Substitutions in an antibody Fv modelled against an IDEAL domain-containing protein

The target, an IDEAL domain-containing protein from the Terrabacteria group: MKYNTNVKHTTLEAFVTTVNDLGIELIINEALREVRKRQLIELIDDALVNKDEAAFNQYTAEYKNLEAFLGE

The starting Fv: VH: QVQLVQSGAEVKKPGSSVKVSCKASGGSFRWARYSWVRQAPGQGLEWMGGIVPHFDFANYAQKFQGRVTITADESTSTAYMELSSLRSEDTAVYYCAREEVYDSEDSDDSHLYIAIWGQGTTVTVSS VL: QSALTQPASVSASPGQSITISCTGTSSDIGRYNAVSWYQQHPGKAPKLLIFDVSNRPSGVSHRFSGSKSGNTASLTISGLQAEDEADYYCSSKANKKSYVFGTGTKVTVL

This is the structural model for those sequences.
């Protein structure tokens, strides 16, 4: 079925575009996680300074979850 | 006033491990960050890592990653540092130290700096 | 992580002033005001002298002062006294989770 050749080429272009978009999205998500990790370090320090138990527990729990997600 | 008392001197063989303790008294244990800093004979200070005890949440200097483990026990107000695969160059005095809060002159912000030190624990690694 | 660079030794007579330099990078000194200085007498634990580049903790003599310019921090000891004979370390806790110490400077009072 030769007219399926156009469907195959169109499908290949869509696949390549999807893989490229996924690759870009993975890079952006990794960068956002690193930014959040730095923010959490500062928020944990602020919670220590202010003796804010609720904030301390919240931010350290989030930090541990983020570290587990990153494999660290 | 917070005081840090460390375990006694140790003599170790190459390839073994050492675990140094640091007992805190006179203040809140969970609201502080504790660091381990070593000093080889005639050498400078070297930060190894630190811990915030409540979550057993530790950070390490890249040089020691994989060889050092820092833990804390809230029930005894004691921090621990374990260094594995000891070599002769690990011969040093090992200090535990605690951060204290200091107010910024320029703003309402406050910052944490290492300020309270234990007496040090001498670890000698020799064959 | 690289140690901050300090001179190995500095000496002066009583009553003189000395300055100890501490050179790092923009990421440990230049961009942030997170420099501290420690004094260590032989056989003793370090003592905090300066935090946030130039601030003195309560109980530290005003003879000790700190500053920075670019990637170099400085500790000045004015009116040098015999008890100032010690080792001095700069440190940075820059906007990261770790500390870096300087190579250390031995101050000798002549």
């Amino acid at each position: 079925m030769k007219y399926n050749t156009n469907v195959k080429h169109t499908t290949l272009e869509a696949f390549v575009t999807t893989v490229n978009d996924l690759g870009i999205e993975l890079i952006i998500n990794e960068a956002l996680r690193e930014v959040r990790k730095r923010q959490l370090i500062e928020l944990i320090d602020d919670a220590l300074v202010n003796k804010d138990e609720a904030a301390f527990n919240q931010y350290t729990a989030e930090y541990k979850n983020l570290e587990a997600f990153l494999g660290e | 006033q917070v005081q840090l008392v460390q375990s006694g001197a140790e003599v170790k063989k190459p390839g073994s491990s050492v675990k140094v303790s640091c007992k805190a008294s006179g203040g809140s244990f969970r609201w502080a960050r504790y660091s381990w800093v070593r000093q080889a004979p005639g050498q400078g200070l070297e930060w190894m890592g630190g811990i915030v005890p409540h979550f057993d949440f530790a950070n390490y200097a890249q040089k020691f990653q994989g060889r050092v483990t820092i833990t804390a026990d809230e029930s005894t107000s004691t921090a621990y540092m374990e260094l594995s695969s000891l070599r002769s160059e690990d011969t040093a005095v090992y200090y535990c130290a605690r951060e204290e809060v200091y107010d910024s002159e320029d703003s309402d912000d406050s910052h944490l700096y290492i300020a309270i030190w234990g007496q040090g624990t001498t670890v000698t690694v020799s064959s | 992580q690289s140690a901050l660079t300090q001179p190995a030794s500095v000496s002066a007579s009583p009553g003189q002033s000395i300055t100890i330099s501490c050179t790092g990078t923009s990421s440990d000194i230049g961009r942030y005001n997170a420099v501290s200085w420690y004094q260590q007498h032989p056989g003793k634990a370090p003592k905090l002298l300066i935090f946030d580049v130039s601030n003195r903790p309560s109980g530290v003599s005003h003879r000790f002062s700190g500053s920075k310019s670019g990637n170099t921090a400085s500790l000045t000891i004015s009116g040098l006294q015999a008890e100032d004979e010690a080792d001095y370390y700069c440190s940075s806790k820059a906007n990261k989770k770790s500390y870096v110490f300087g190579t250390g400077t031995k101050v000798t009072v002549l």

The site is mostly helical, with a hydrophobic patch (I44, L48, V49, F56, Y63) bordered by acidic residues (E42, D45, E53) and basic ones (R38, K51, K64). At the start, heavy-chain W31, V52, H54, F55, F57, V101 and L112 rest on this patch, while heavy-chain R30 and R33 form salt bridges with target E53 and D45. Numbering is sequential along each chain.

Every structure and binding outcome here is computed, and nothing has been measured. Each step is compared with the parent, the best design so far.

Step 1 combines heavy-chain F55L and L112V, and predicted binding is weaker. In the parent, F55 in CDR-H2 lies against target F56, N57 and T60, and L112 in CDR-H3 covers target D45, L48 and V49. Both replacements are smaller and may fill less space, but the variant cannot be placed reliably enough to tell.

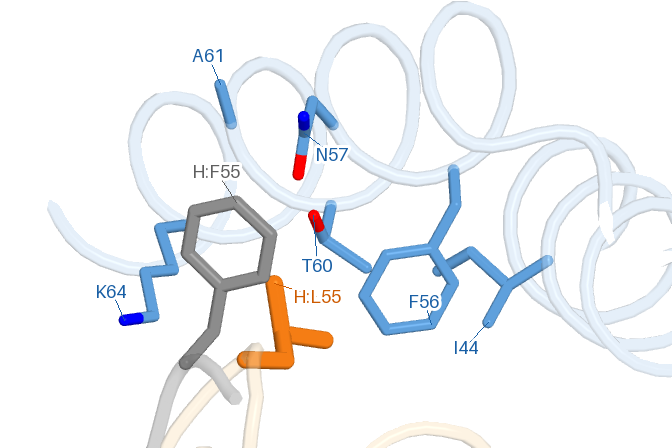
Heavy-chain F55L laid onto the parent's pose near target F56, N57 and T60, with the old side chain gray, the new one orange and target residues blue. Throughout, dashed lines are the polar contacts of just the one model drawn; the discussion ignores those that don't recur across predictions.

Step 2 pairs heavy-chain F55L with V101I, which is computed to be unfavorable. V101 in CDR-H3 touches target V49 in the parent, and the new pose is again uncertain. The recurrence of F55L suggests that the ring matters, although it is never tested alone.

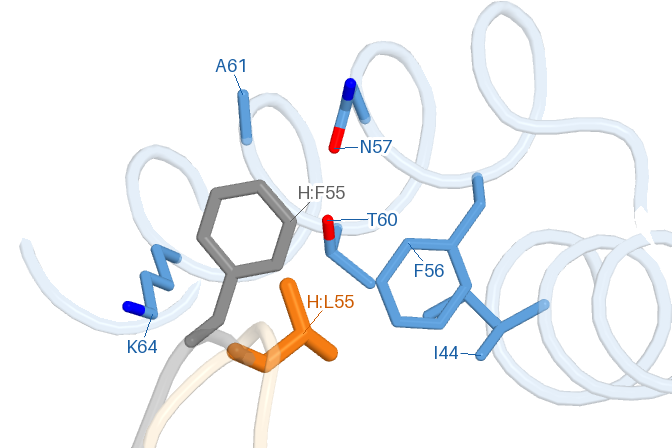
Heavy-chain F55L laid onto the parent's pose beside target I44, F56, T60 and K64.

In step 3, heavy-chain V101S leaves predicted binding essentially unchanged. A polar serine replaces the valine against target V49, so that hydrophobic contact may contribute little. With no dependable pose for the variant, this is tentative.

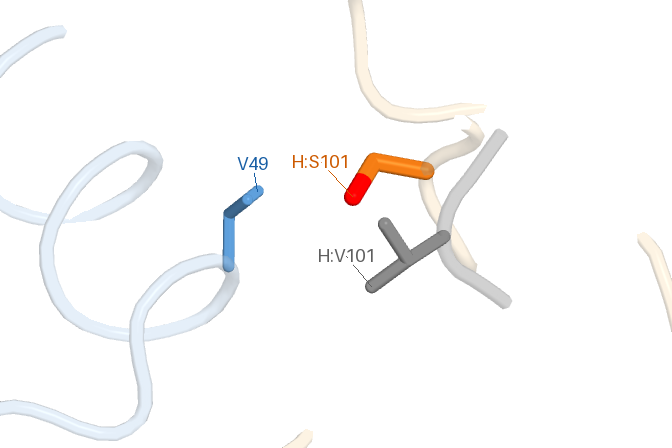
Heavy-chain V101S laid onto the parent's pose next to target V49.

Step 4, heavy-chain F57D with L112P, is predicted to destabilize the complex. Aspartate puts a charge where F57 in CDR-H2 meets target Y63 and K64, and proline constrains the backbone where leucine covers target L48 and V49. Either could be costly, and the pose is too uncertain to separate them.

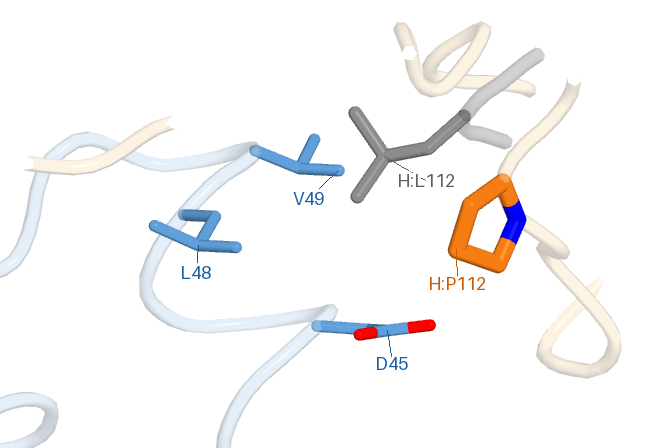
Heavy-chain L112P laid onto the parent's pose by target D45, L48 and V49.

With heavy-chain V52L and D56F in step 5, the modelled interface deteriorates. In the parent, V52 sits against target L48 and F56, and D56 only grazes target K64. Larger side chains may crowd CDR-H2, but no trustworthy pose is available to show it.

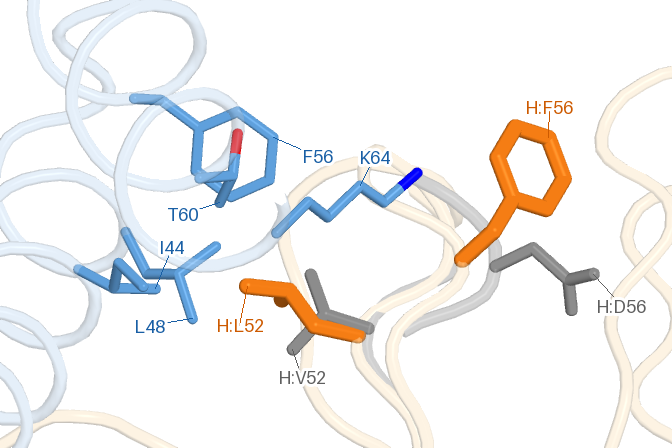
Heavy-chain V52L and D56F laid onto the parent's pose near target L48, F56 and K64.

Step 6 introduces heavy-chain A32T and F57L, and predicted binding stays about level. T32 gives up alanine's faint touch on target L48, and L57 keeps target Y63 but loses K64. Heavy-chain F55 picks up target I44 and Y63, perhaps compensating. The starting design remains the parent.

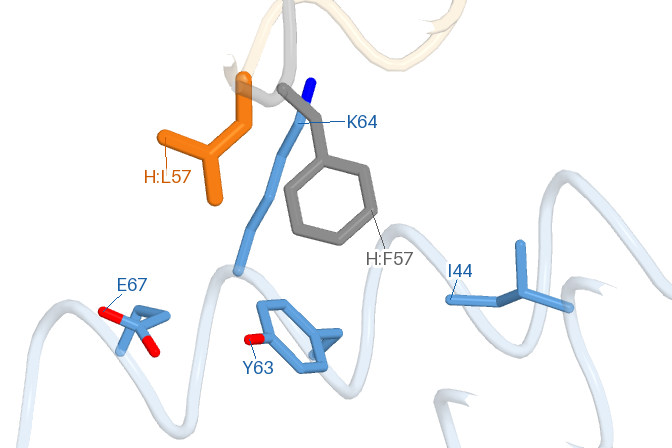
Heavy-chain F57L with target I44, Y63, K64 and E67.

In step 7, light-chain N95E and S98P are predicted to stabilize the complex. Neither CDR-L3 position has a steady contact in the parent. E95 now reaches target R38, though without a salt bridge, while P98 stays off the target and may stiffen the loop. The pose shifts too: heavy-chain F57 gains target F56 and T60, heavy-chain F55 trades T60 for E53, and heavy-chain W31 and H54 leave target F56. The benefit cannot be assigned to either substitution, and both carry forward.

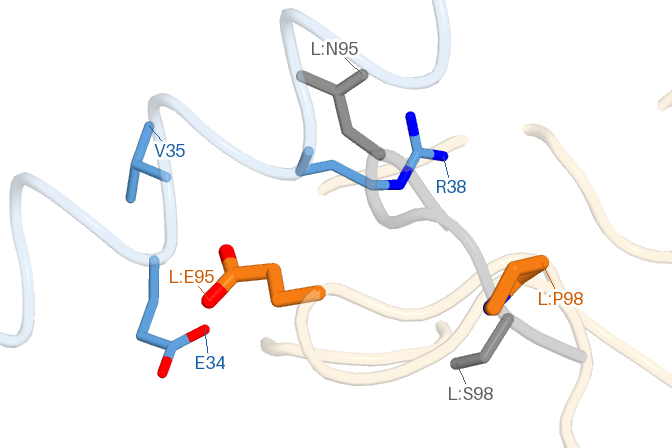
Light-chain N95E and S98P near target E34, V35 and R38, with the old binder laid onto the new pose.

Step 8 brings heavy-chain Y34I and light-chain K97Q, and predicted binding is stronger. Heavy-chain position 34 has no steady target contact before or after, and Q97 merely brushes target I41. As the pose moves again, heavy-chain R30 recovers its salt bridge to target E53, heavy-chain W31 returns to target F56, and heavy-chain N59 reaches target Y63, while light-chain Y32 leaves target R38. The effect is probably indirect, and this becomes the parent.

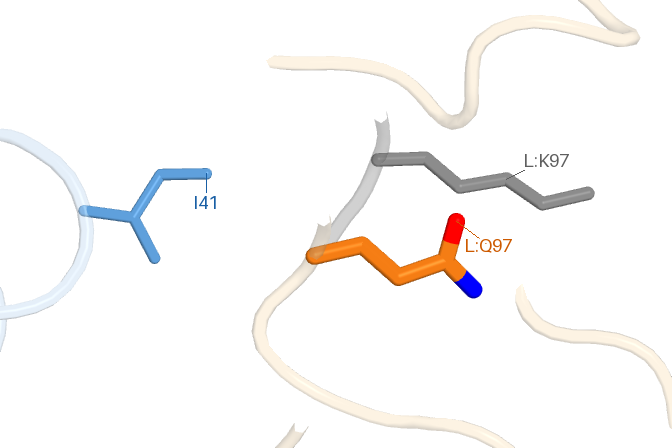
Light-chain K97Q beside target I41.

For step 9, heavy-chain F57W with light-chain R31K, predicted binding is reduced. F57 now spans target I44, F56, T60, Y63 and K64, and tryptophan keeps all but K64. In CDR-L1, the salt bridge from R31 to target E42 fades to a glancing contact, possibly because lysine is shorter. Heavy-chain N59 and Q65 also lose target Y63 and E72, respectively.

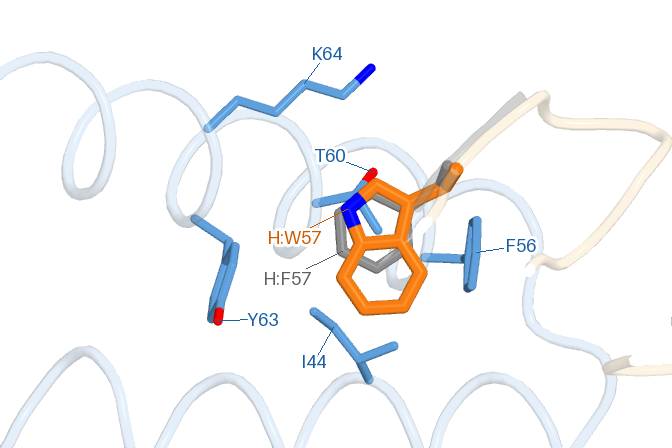
Heavy-chain F57W among target I44, F56, T60, Y63 and K64.

Step 10 is heavy-chain L112F, which is computed to be roughly neutral. The ring keeps target D45 and V49 but loses L48, and heavy-chain N59 leaves target Y63. Meanwhile, target K51 gains backbone hydrogen bonds with heavy-chain Y102 and S104 and a salt bridge with heavy-chain D109. Gains and losses seem to cancel, and leucine stays.

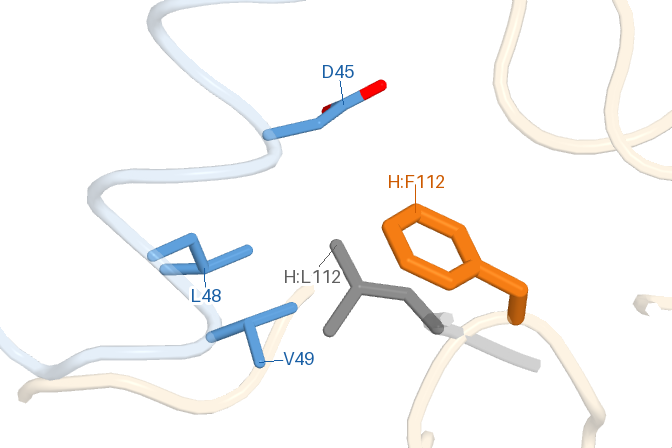
Heavy-chain L112F against target D45, L48 and V49.

Step 11, heavy-chain W31F with light-chain E95P, is computed to be unfavorable. The smaller ring in CDR-H1 still meets target L48, K51 and E53 but no longer reaches F56. P95 contacts target R38, which glutamate by now only skims. Lost aromatic packing is a plausible cause, though proline could also strain CDR-L3.

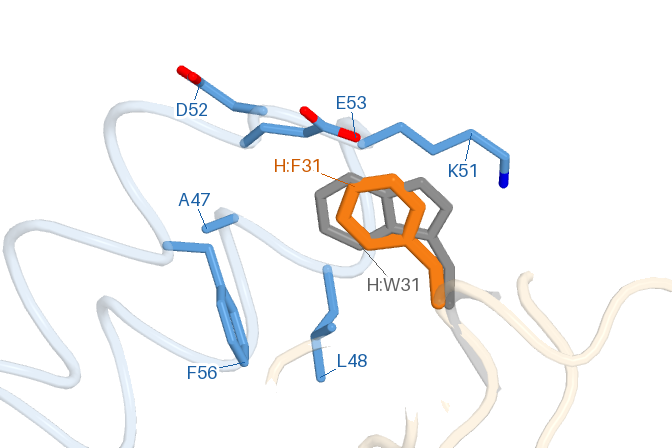
Heavy-chain W31F with target L48, K51, E53 and F56.

In step 12, light-chain E95G is made alone, and the modelled interface improves. Glycine, like glutamate, is only marginally in contact with target R38 and I41, so the acid is evidently dispensable. Heavy-chain A58 gains a backbone hydrogen bond to target K64, and light-chain K96 comes off target R38. These contacts do not clearly explain the result. G95 is kept.

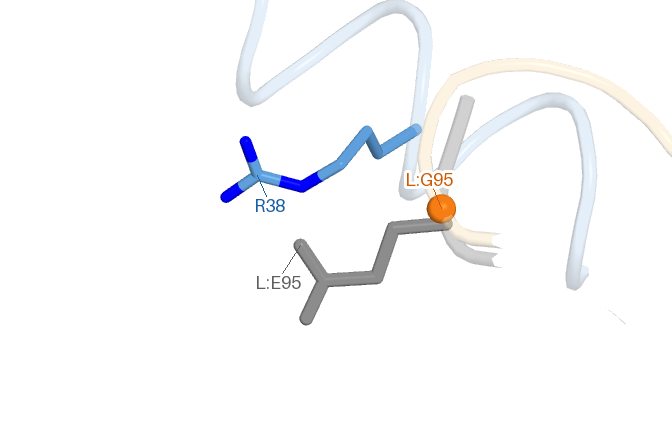
Light-chain E95G next to target R38.

Step 13 combines heavy-chain F29D and light-chain G95N, and predicted binding is improved. Heavy-chain position 29 makes no steady target contact in either form. N95, the starting residue, now rests against target R38, and light-chain K96 returns to R38 despite their like charges. F29D might act through the shape of CDR-H1, but its share is unknown. Both enter the parent.

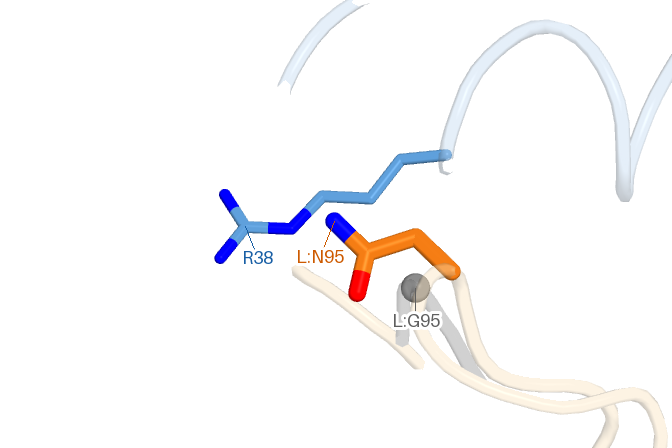
Light-chain G95N next to target R38.

With light-chain N95R and K96I in step 14, predicted binding is weaker. R95 only grazes target R38 and I41, while I96 keeps the R38 contact without lysine's charge. Any relief at position 96 may be outweighed by placing another positive charge near R38, though the substitutions are not separated.

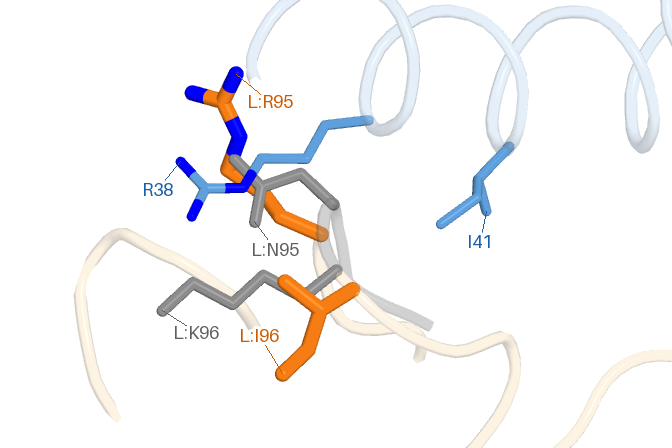
Light-chain K96I and N95R near target R38 and I41.

Step 15, heavy-chain F55V with light-chain K96N, is predicted to destabilize the complex severely. V55 keeps target F56 but loses E53, and N96 stays on target R38. Heavy-chain W31 loses target D52 and heavy-chain F57 loses target K64, despite new backbone hydrogen bonds from heavy-chain V55 and D56 to K64. The result fits a need for the ring at position 55, although K96N may contribute.

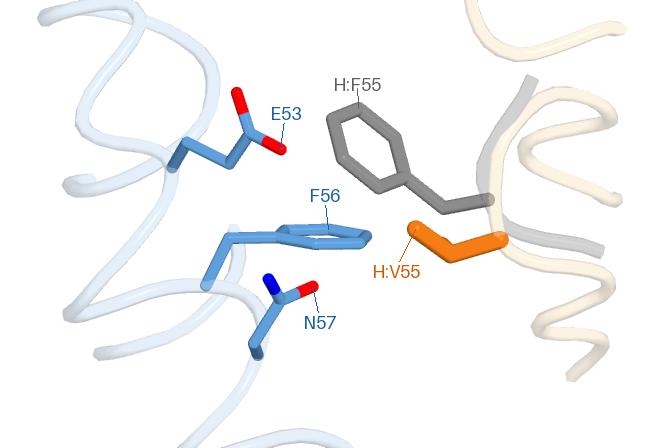
Heavy-chain F55V beside target E53, F56 and N57.

In step 16, light-chain K93E makes predicted binding far weaker. K93 in CDR-L3 lies against target D45 and forms a salt bridge with it, whereas glutamate sets one negative charge beside another. Heavy-chain V101 also loses target V49. As this substitution is made alone, it is good evidence that charge matters here.

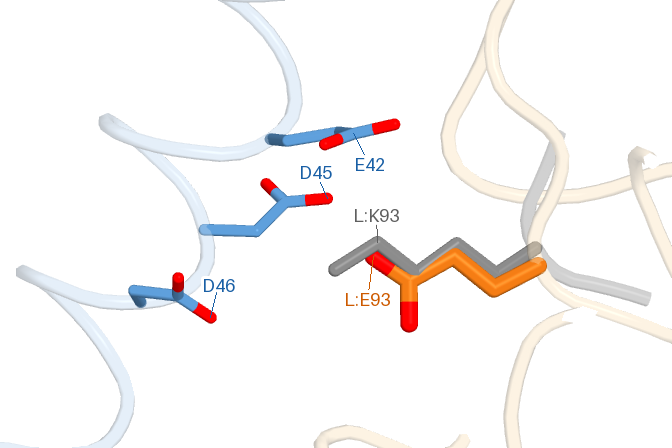
Light-chain K93E facing target E42, D45 and D46.

With heavy-chain F57M and N59D in step 17, the modelled interface deteriorates sharply. Flexible methionine replaces the ring spanning target I44, F56, T60, Y63 and K64, and aspartate adds charge where N59 meets target Y63. The variant has no reliable pose, so the cause remains open.

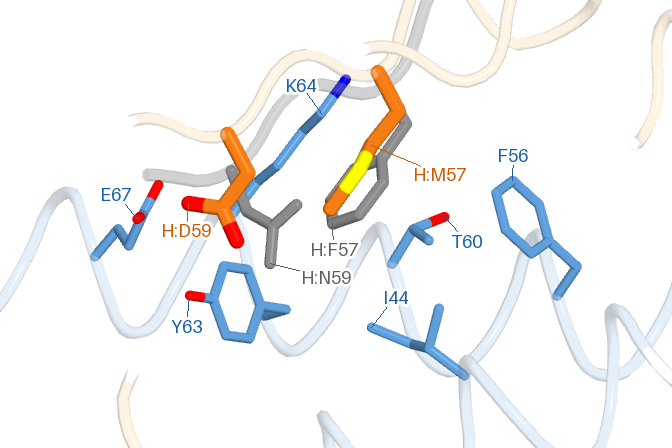
Heavy-chain F57M and N59D with target F56, Y63, K64 and E67.

The best design comes from step 13 and differs from the start by heavy-chain F29D and Y34I and light-chain K97Q and S98P. Its predicted binding is far stronger than the starting design's, and its modelled interface is moderately confident.

The final sequence: VH: QVQLVQSGAEVKKPGSSVKVSCKASGGSDRWARISWVRQAPGQGLEWMGGIVPHFDFANYAQKFQGRVTITADESTSTAYMELSSLRSEDTAVYYCAREEVYDSEDSDDSHLYIAIWGQGTTVTVSS VL: QSALTQPASVSASPGQSITISCTGTSSDIGRYNAVSWYQQHPGKAPKLLIFDVSNRPSGVSHRFSGSKSGNTASLTISGLQAEDEADYYCSSKANKQPYVFGTGTKVTVL

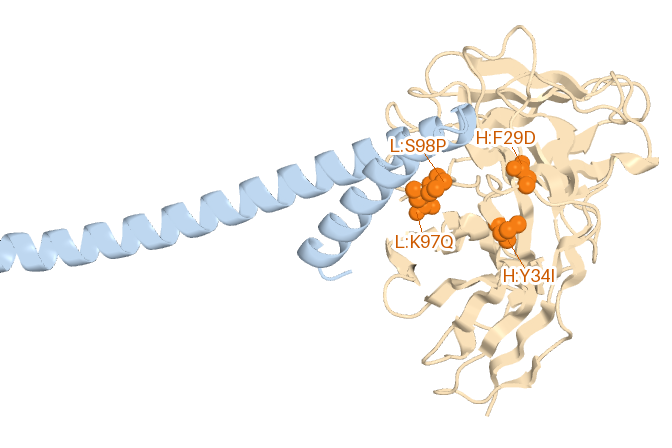
The whole final complex, with the target pale blue, the binder pale orange and side chains that differ from the start as orange spheres.

Against this target, the predictions favor hydrophobic cover over the helical patch: tryptophan at heavy-chain 31, phenylalanine at heavy-chain 55 and 57, and valine at heavy-chain 52. The evidence comes from paired substitutions, and leucine is tolerated at 57 in the starting background. Heavy-chain 112 accepts leucine or phenylalanine, and heavy-chain 101 appears forgiving.

They also favor positive side chains facing the target's acids, most clearly light-chain K93 at D45, along with heavy-chain R33 at D45, heavy-chain R30 at E53 and light-chain R31 at E42. Near target R38, a small neutral residue suits light-chain 95. None of the retained substitutions makes a firm target contact, so positions that shape the loops seem worth exploring. The main thing to avoid is an acid at light-chain 93, followed, less certainly, by smaller residues at heavy-chain 31 or 55 and arginine at light-chain 95.